The surface that this nanobody covered on its target, a rhodanese from Aerococcus, took in the N-terminal loop, the helix and loop that follow it, and a largely hydrophobic patch on the neighbouring strands. Nothing was tested at the bench: every structure and every effect on binding was a model's prediction.

Target sequence: MNQVTIEEFYDIVKADGSVNILDVRPRELYEEGHVPGAVHFPLSEIEDHLDDLDKDQVYYVICHDGKGSKKGTEILDKNGFNAINVEKGVPDYPGELEK

Starting nanobody: QVQLQESGGGLVQAGGSLRLSCAVSGITVSSAFMYWYRQAPGKQRELVAIIHINGRTIYADSAKGRFTISRDNTKNTVYLQMDNLKPEDTAVYYCNALRDGVKYWGQGTQVTVSS

Folding the sequences together gives this model.
């Protein structure tokens, strides 16, 4: 699976704030703060909502510690999506978060 | 075996242009995420431009409006066209590929912009 470090991800978001970001954490964590522009796409619901995603797009997948996002990336890869896992997670993100 | 080889660097006066090339073998450039990075002396490596697998391009603020990333699938080559160069653009420029969970780096090409 394709991965980027949290630092590489930060550089990408700074360069283009409109990249597609899927935050697979529980709603409570998402609402406490998330990467600007991230869409809440909880890990437990990914397979039920694949039709909401576009196979022509690239998705960066982030979670709290890198474990959930790795699993989410595997699910997307198996279903033919272009996904990139973000290593580590939101607590390690160097930029400001939004609510 | 995957190899990335940058070329096209050199000395240029401010306001000038250069085109960097990254010749790729072992993978197809359209099947990888392709990047240009640069590193000036005493500074950390910084992102310059990306071309995603789907052709979407992304530019760092320092590059927007002056630099253009592109790829030629028939030559299996990625380009960085750099216009209106400034002394601040002086750095070693690196091509990078991400494919199938592996990152590949070129050796870099020196760009020097004199005033």
């Amino acid at each position: 699976m394709n991965q980027v470090t949290i630092e590489e991800f930060y550089d990408i978001v700074k360069a283009d704030g409109s990249v597609n970001i899927l935050d697979v954490r529980p709603r409570e964590l998402y609402e406490e703060g998330h990467v600007p522009g991230a869409v809440h796409f909880p890990l437990s619901e990914i397979e039920d909502h694949l039709d909401d995603l576009d196979k022509d797009q690239v998705y960066y997948v982030i979670c709290h510690d890198g474990k959930g996002s790795k699993k989410g990336t595997e699910i997307l890869d198996k279903n033919g999506f272009n996904a990139i896992n973000v290593e580590k997670g939101v607590p390690d993100y160097p930029g400001e978060l939004e609510k | 075996q995957v190899q990335l080889q940058e070329s096209g660097g050199g000395l240029v006066q401010a306001g000038g242009s250069l085109r960097l090339s990254c010749a790729v073998s072992g993978i197809t450039v359209s099947s990888a995420f392709m990047y240009w990075y640069r590193q000036a002396p005493g500074k950390q490596r910084e992102l310059v431009a990306i071309i995603h697998i789907n052709g979407r391009t992304i530019y760092a603020d320092s590059a927007k409006g002056r630099f253009t990333i592109s790829r030629d699938n028939t030559k299996n080559t990625v380009y960085l066209q750099m216009d209106n160069l400034k002394p601040e653009d002086t750095a070693v420029y690196y091509c990078n590929a991400l494919r199938d969970g592996v990152k590949y780096w070129g050796q870099g090409t020196q760009v020097t912009v004199s005033s």

Numbering runs sequentially along each chain, without an antibody scheme. At the start, binder Phe33 and His52 lay on the target's strands, while binder Leu47, Ile50 and Ile58 covered the helix and Arg56 reached the loop beyond it. CDR3 ran alongside the target's N-terminus. Each step was made on the running best and compared with it.

Step 1 was K103R in CDR3, where the lysine formed a salt bridge with Glu8 on the target's helix. In terms of predicted binding, the change made the binder superior to the starting design, and it was carried forward. Arg103 kept the salt bridge, and binder Tyr37 gained a hydrogen bond to the same glutamate. The broader guanidinium group may have held Glu8 where both partners could reach it.

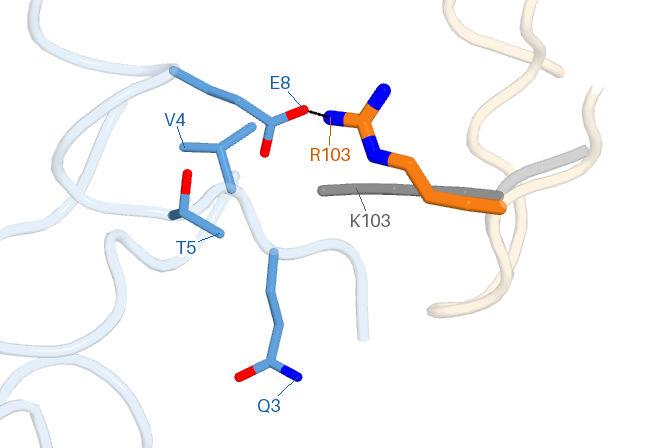
K103R, with the old side chain in gray, the new one in orange, and target Gln3, Val4, Thr5 and Glu8 in blue. In every panel, a dashed line is a polar contact in that particular model; the text goes by what most predictions agree on, which may be fewer bonds.

Step 2, H52F, replaced a CDR2 histidine that rested against target Val58 and Tyr60 and hydrogen-bonded to the tyrosine. This change greatly weakened modelled binding and was dropped. The variant could not be placed reliably on the target. Phenylalanine offers a ring but no hydrogen-bonding atoms, so the polar link to Tyr60 probably mattered.

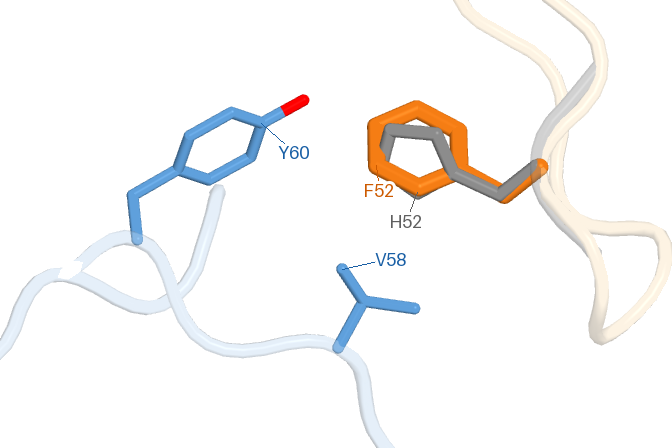
H52F laid onto the earlier design's pose, with target Val58 and Tyr60.

Step 3, G101S, altered a CDR3 glycine whose backbone hydrogen-bonded to target Asn2 and to the backbone of target Met1. It pushed predicted binding sharply downward, and the glycine stayed. No dependable binding arrangement emerged. Even a small side chain may have crowded the closely paired chains or disfavoured a turn that glycine adopts easily.

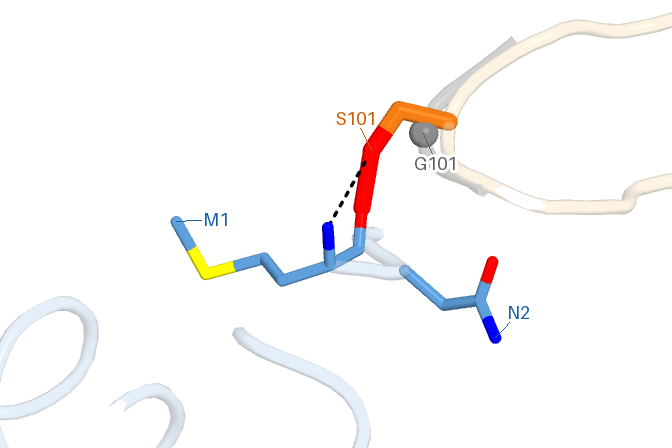
G101S beside target Met1 and Asn2.

Step 4 was R99T, at a CDR3 residue that only grazed target Asn2. Introducing it raised computed binding, and it joined the running best. Threonine made the same marginal contact, so the contacts did not explain the gain. A short, branched residue might have steadied the loop.

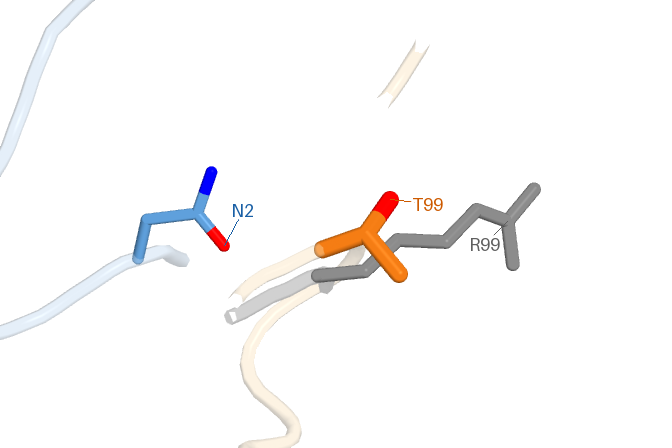
R99T beside target Asn2.

Step 5 combined F33Y/D100E. Phe33 in CDR1 sat against target Val58 and Ile84, and Asp100 in CDR3 used its backbone to hydrogen-bond to target Asn2. In the prediction, the double mutant looked like a long stride backward, and neither change was kept. With no trustworthy complex to inspect, the added hydroxyl and the longer acid could not be judged separately.

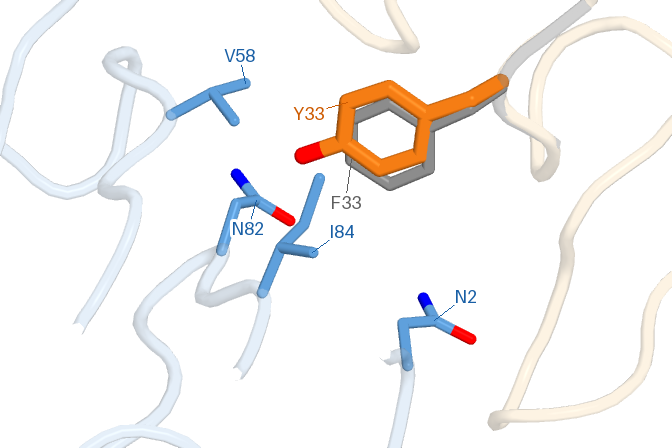
F33Y laid onto the earlier design's pose, with target Asn2, Val58, Asn82 and Ile84.

Step 6, Y35H, changed a CDR1 tyrosine that brushed target Val4. The variant was predicted to be a weaker binder than the running best and was set aside. His35 made no persistent contact with the target. A smaller, more polar ring may have filled this spot less well, though so little direct contact left the cause uncertain.

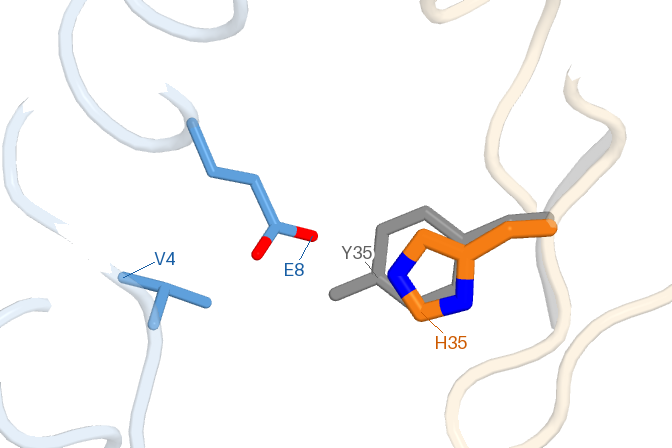
Y35H with target Val4 and Glu8.

Step 7 was L98F, at a CDR3 leucine that leaned on target Asn2. For binding the target, the change was expected to leave the binder far inferior to the running best, so leucine remained. The model found no convincing placement for the variant. A rigid aromatic ring was plausibly too bulky beside the target's N-terminal loop.

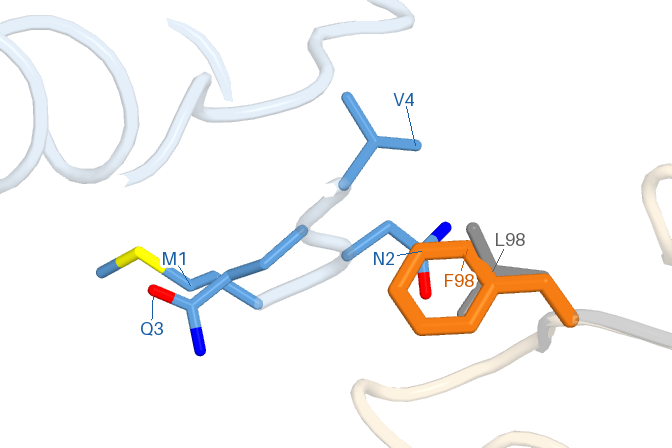
L98F laid onto the earlier design's pose, with target Met1, Asn2, Gln3 and Val4.

Step 8 paired Y35F/D100T, changing the tyrosine that skimmed target Val4 and the aspartate whose backbone bonded to target Asn2. Together they strengthened predicted binding, and both were carried forward. Phe35 had no lasting target contact, and Thr100 preserved the backbone bond. Unlike histidine, phenylalanine kept a large nonpolar ring, while losing a negative charge could have helped near an acidic target. Either change, or both, may have been responsible.

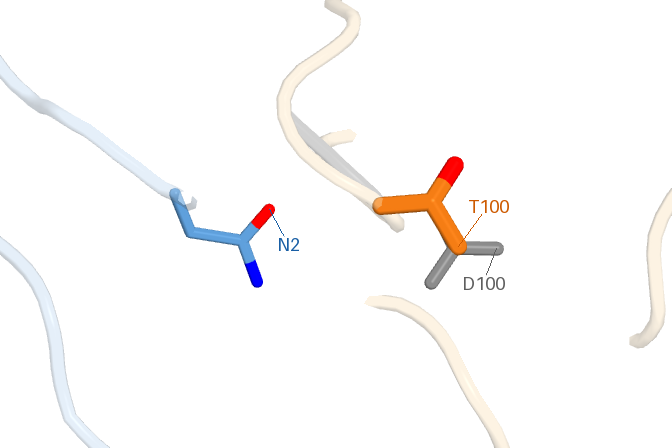
D100T beside target Asn2.

Step 9 was Y59W/G101N. Tyr59 in CDR2 made only glancing contact with target Ala15, while binder Gly101 had its backbone bond to target Asn2. The pair drove computed binding steeply down and was discarded. No reliable complex was obtained. Given the serine result, losing the glycine was the likelier cause, although the tryptophan was never tested alone.

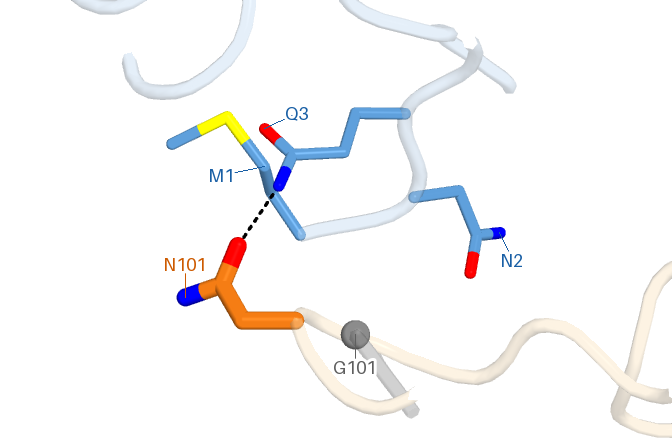
G101N with target Met1, Asn2 and Gln3.

Step 10, T100S/R103H, changed the threonine whose backbone bonded to target Asn2 and the arginine paired with target Glu8. Introducing the two lowered predicted binding greatly, leaving the running best in place. Ser100 retained the backbone bond. His103 hydrogen-bonded to the backbone of target Gln3, but Glu8 lost both its salt bridge and its bond to binder Tyr37. This pointed to the short, mostly neutral histidine, without clearing the serine.

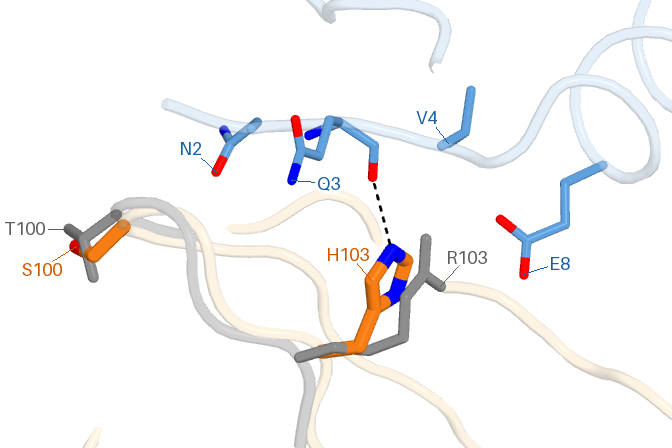
T100S/R103H with target Asn2, Gln3, Val4 and Glu8.

Step 11 was R56V in CDR2. The arginine formed a salt bridge with target Asp16, hydrogen-bonded to the side chain and backbone of target Ser18, and lay against target Val19. As modelled, the mutant looked like a setback, and it was not kept. Valine held none of these contacts, presumably because it lacked both the reach and the charge to engage that loop.

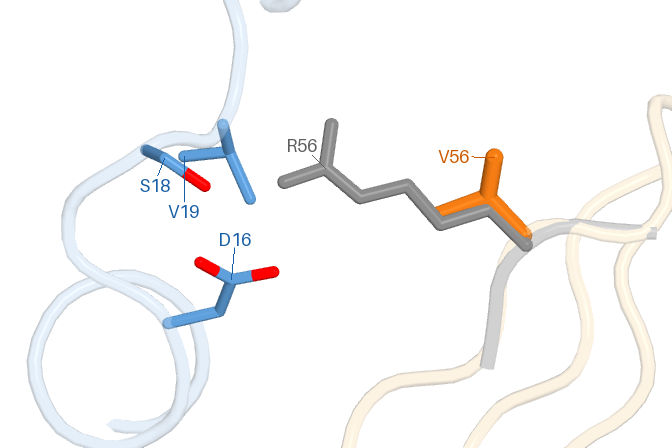
R56V with target Asp16, Ser18 and Val19.

Step 12 was I58Y/T100I. Ile58 in CDR2 nestled against target Ala15 and Asp16 at the end of the helix, and binder Thr100 made its backbone bond to target Asn2. This variant was computed to be a much weaker binder than the running best and was dropped. Its position on the target was unresolved. Tyrosine may have been too large against the helix, or isoleucine may have disturbed CDR3.

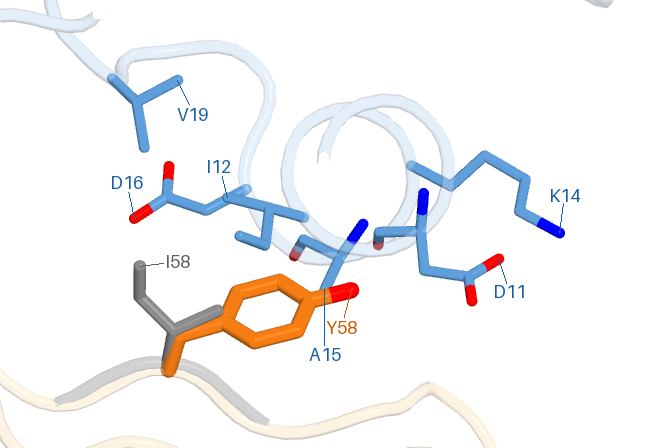
I58Y laid onto the earlier design's pose, with target Asp11, Ile12, Lys14, Ala15, Asp16 and Val19.

Step 13, L98Q, returned to the CDR3 leucine resting on target Asn2. In predicted binding, it made the binder far inferior to the running best, which stood. Gln98 still touched Asn2 and added a hydrogen bond to the backbone of target Gln3, but the nanobody shifted. Binder Phe33, His52 and Ile58 lost their packing against target Val58, Tyr60 and Ala15, respectively. The new bond apparently came at the expense of the wider fit. Taken with L98F, this suggested a need for a medium-sized aliphatic side chain.

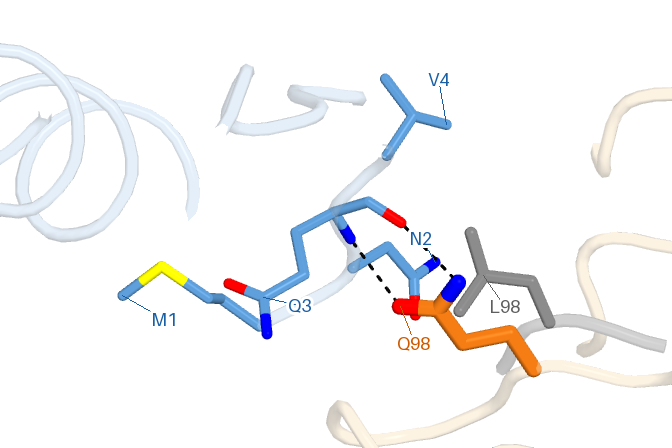
L98Q with target Met1, Asn2, Gln3 and Val4.

Step 14, G101R, put a long, charged side chain on the CDR3 glycine whose backbone bonded to target Asn2. The change severely weakened modelled binding and was rejected. The variant had no well-defined place on the target. Serine, asparagine and arginine had fared alike here, which suggested that the trouble lay in having a side chain at all.

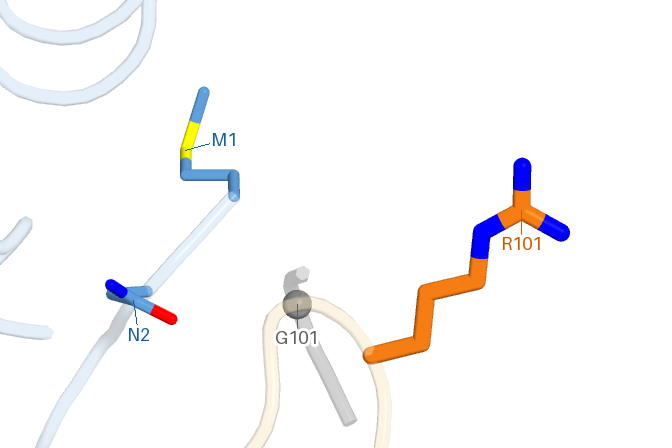
G101R beside target Met1 and Asn2.

Step 15 was H52M, at the CDR2 histidine that contacted target Val58 and hydrogen-bonded to target Tyr60. It pushed expected binding far downward, so histidine was retained. No credible complex emerged. Neither flexible methionine nor aromatic phenylalanine had served, consistent with a site that needed a compact ring and a hydrogen bond together.

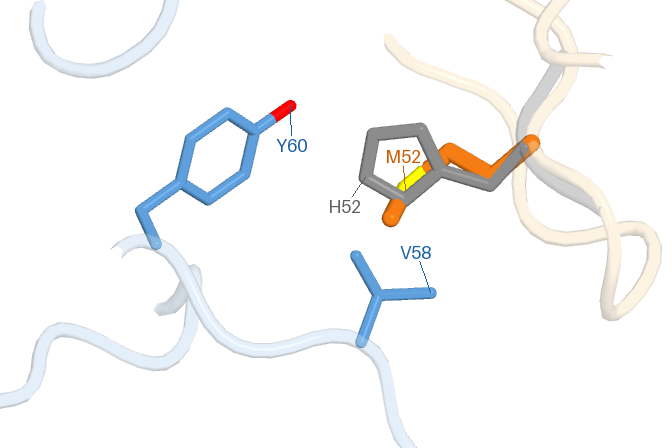
H52M laid onto the earlier design's pose, with target Val58 and Tyr60.

Step 16, I58V/T99R, shortened the isoleucine lying on target Ala15 and Asp16 and restored arginine where threonine grazed target Asn2. Introducing the pair lowered computed binding substantially, and neither was kept. The binder's new valine touched Asp16 but no longer Ala15. Binder His52 lost its packing against target Tyr60, while binder Phe33 gained contact with target Asn2. The missing methyl group may have loosened the fit, but the step also undid the favourable R99T, so valine could not take all the blame.

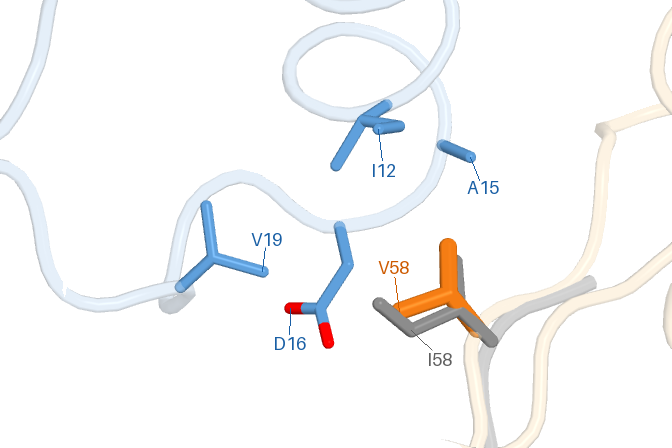
I58V with target Ile12, Ala15, Asp16 and Val19.

Step 17 was T100S/R103D, again involving the backbone bond to target Asn2 and the salt bridge to target Glu8. The mutant looked like a major loss in predicted binding and was discarded. It could not be positioned with any certainty. An aspartate facing Glu8 would probably have turned attraction into repulsion, though serine was again present and its share remained unknown.

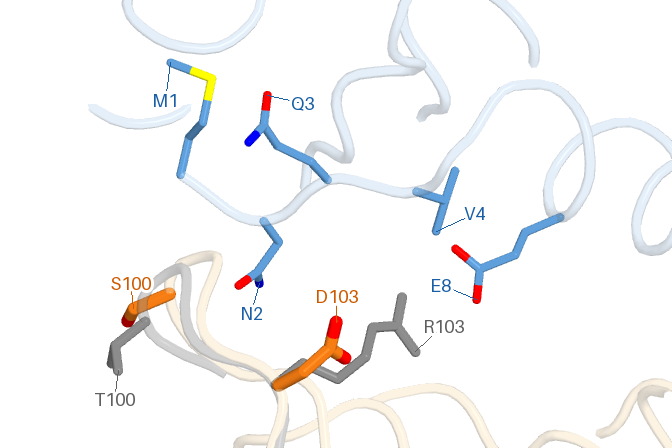
T100S/R103D laid onto the earlier design's pose, with target Met1, Asn2, Gln3, Val4 and Glu8.

Step 18, F33Y/R103K, added a hydroxyl to the CDR1 ring lying on target Val58 and Ile84 and returned lysine to the position paired with target Glu8. The variant was predicted to be a stronger binder than the running best and replaced it. Tyr33 kept the same packing and Lys103 kept the salt bridge, while binder Tyr37 lost its bond to Glu8. No new contact explained the gain. Since arginine had earlier outdone lysine, tyrosine was a plausible contributor, but it was never isolated. Its presence here also suggested that the loss in step 5 arose from D100E or from the surrounding sequence.

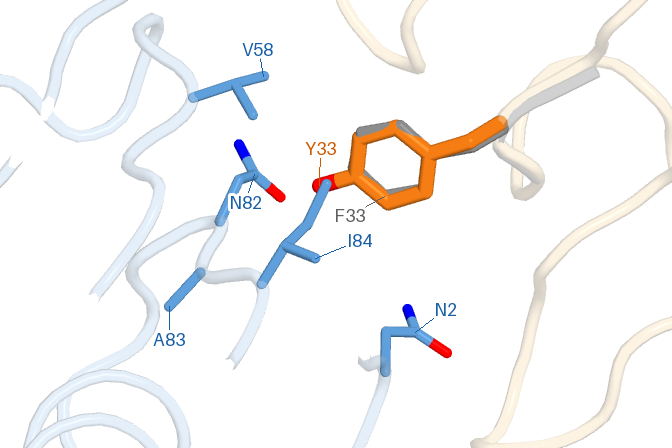
F33Y with target Asn2, Val58, Asn82, Ala83 and Ile84.

That variant was the best design overall, with a confidently modelled interface and far better predicted binding than the start. Its net changes were F33Y/Y35F/R99T/D100T, position 103 having returned to lysine.

Final nanobody: QVQLQESGGGLVQAGGSLRLSCAVSGITVSSAYMFWYRQAPGKQRELVAIIHINGRTIYADSAKGRFTISRDNTKNTVYLQMDNLKPEDTAVYYCNALTTGVKYWGQGTQVTVSS

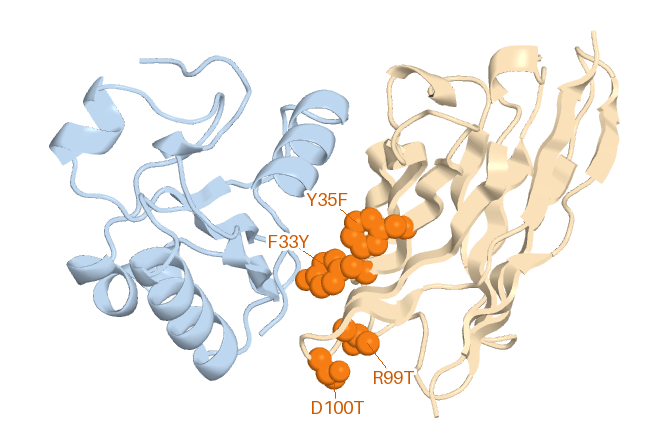
The whole final complex, with the target in pale blue, the binder in pale orange and the side chains that differ from the start as orange spheres.

For this target, the predictions favoured a binder that fitted the N-terminal loop closely, with leucine at 98 and glycine at 101. Binder position 100 bonded to target Asn2 through its backbone, and the best design carried threonine at both 99 and 100. Over the strands, they favoured an aromatic ring at binder position 33 against target Val58 and Ile84, and histidine at 52 bonded to target Tyr60. A large ring also seemed to suit binder position 35.

Along the helix and the next loop, they favoured long, positive side chains facing the target's acids: lysine or arginine at 103 for Glu8, and arginine at 56 for Asp16. Binder Ile58 supplied packing beside these. Binder Leu47 and Ile50 on the helix, and the hydrogen bonds from binder Asn54 and Lys64 to the target's backbone, were present in both the starting and final designs but were never varied. The changes to avoid, as modelled, were a side chain at 101, a bulky or polar residue at 98, a nonpolar replacement at 52 and loss of positive charge at 56 or 103. Resizing position 58 also looked risky, though it was tried only alongside other changes.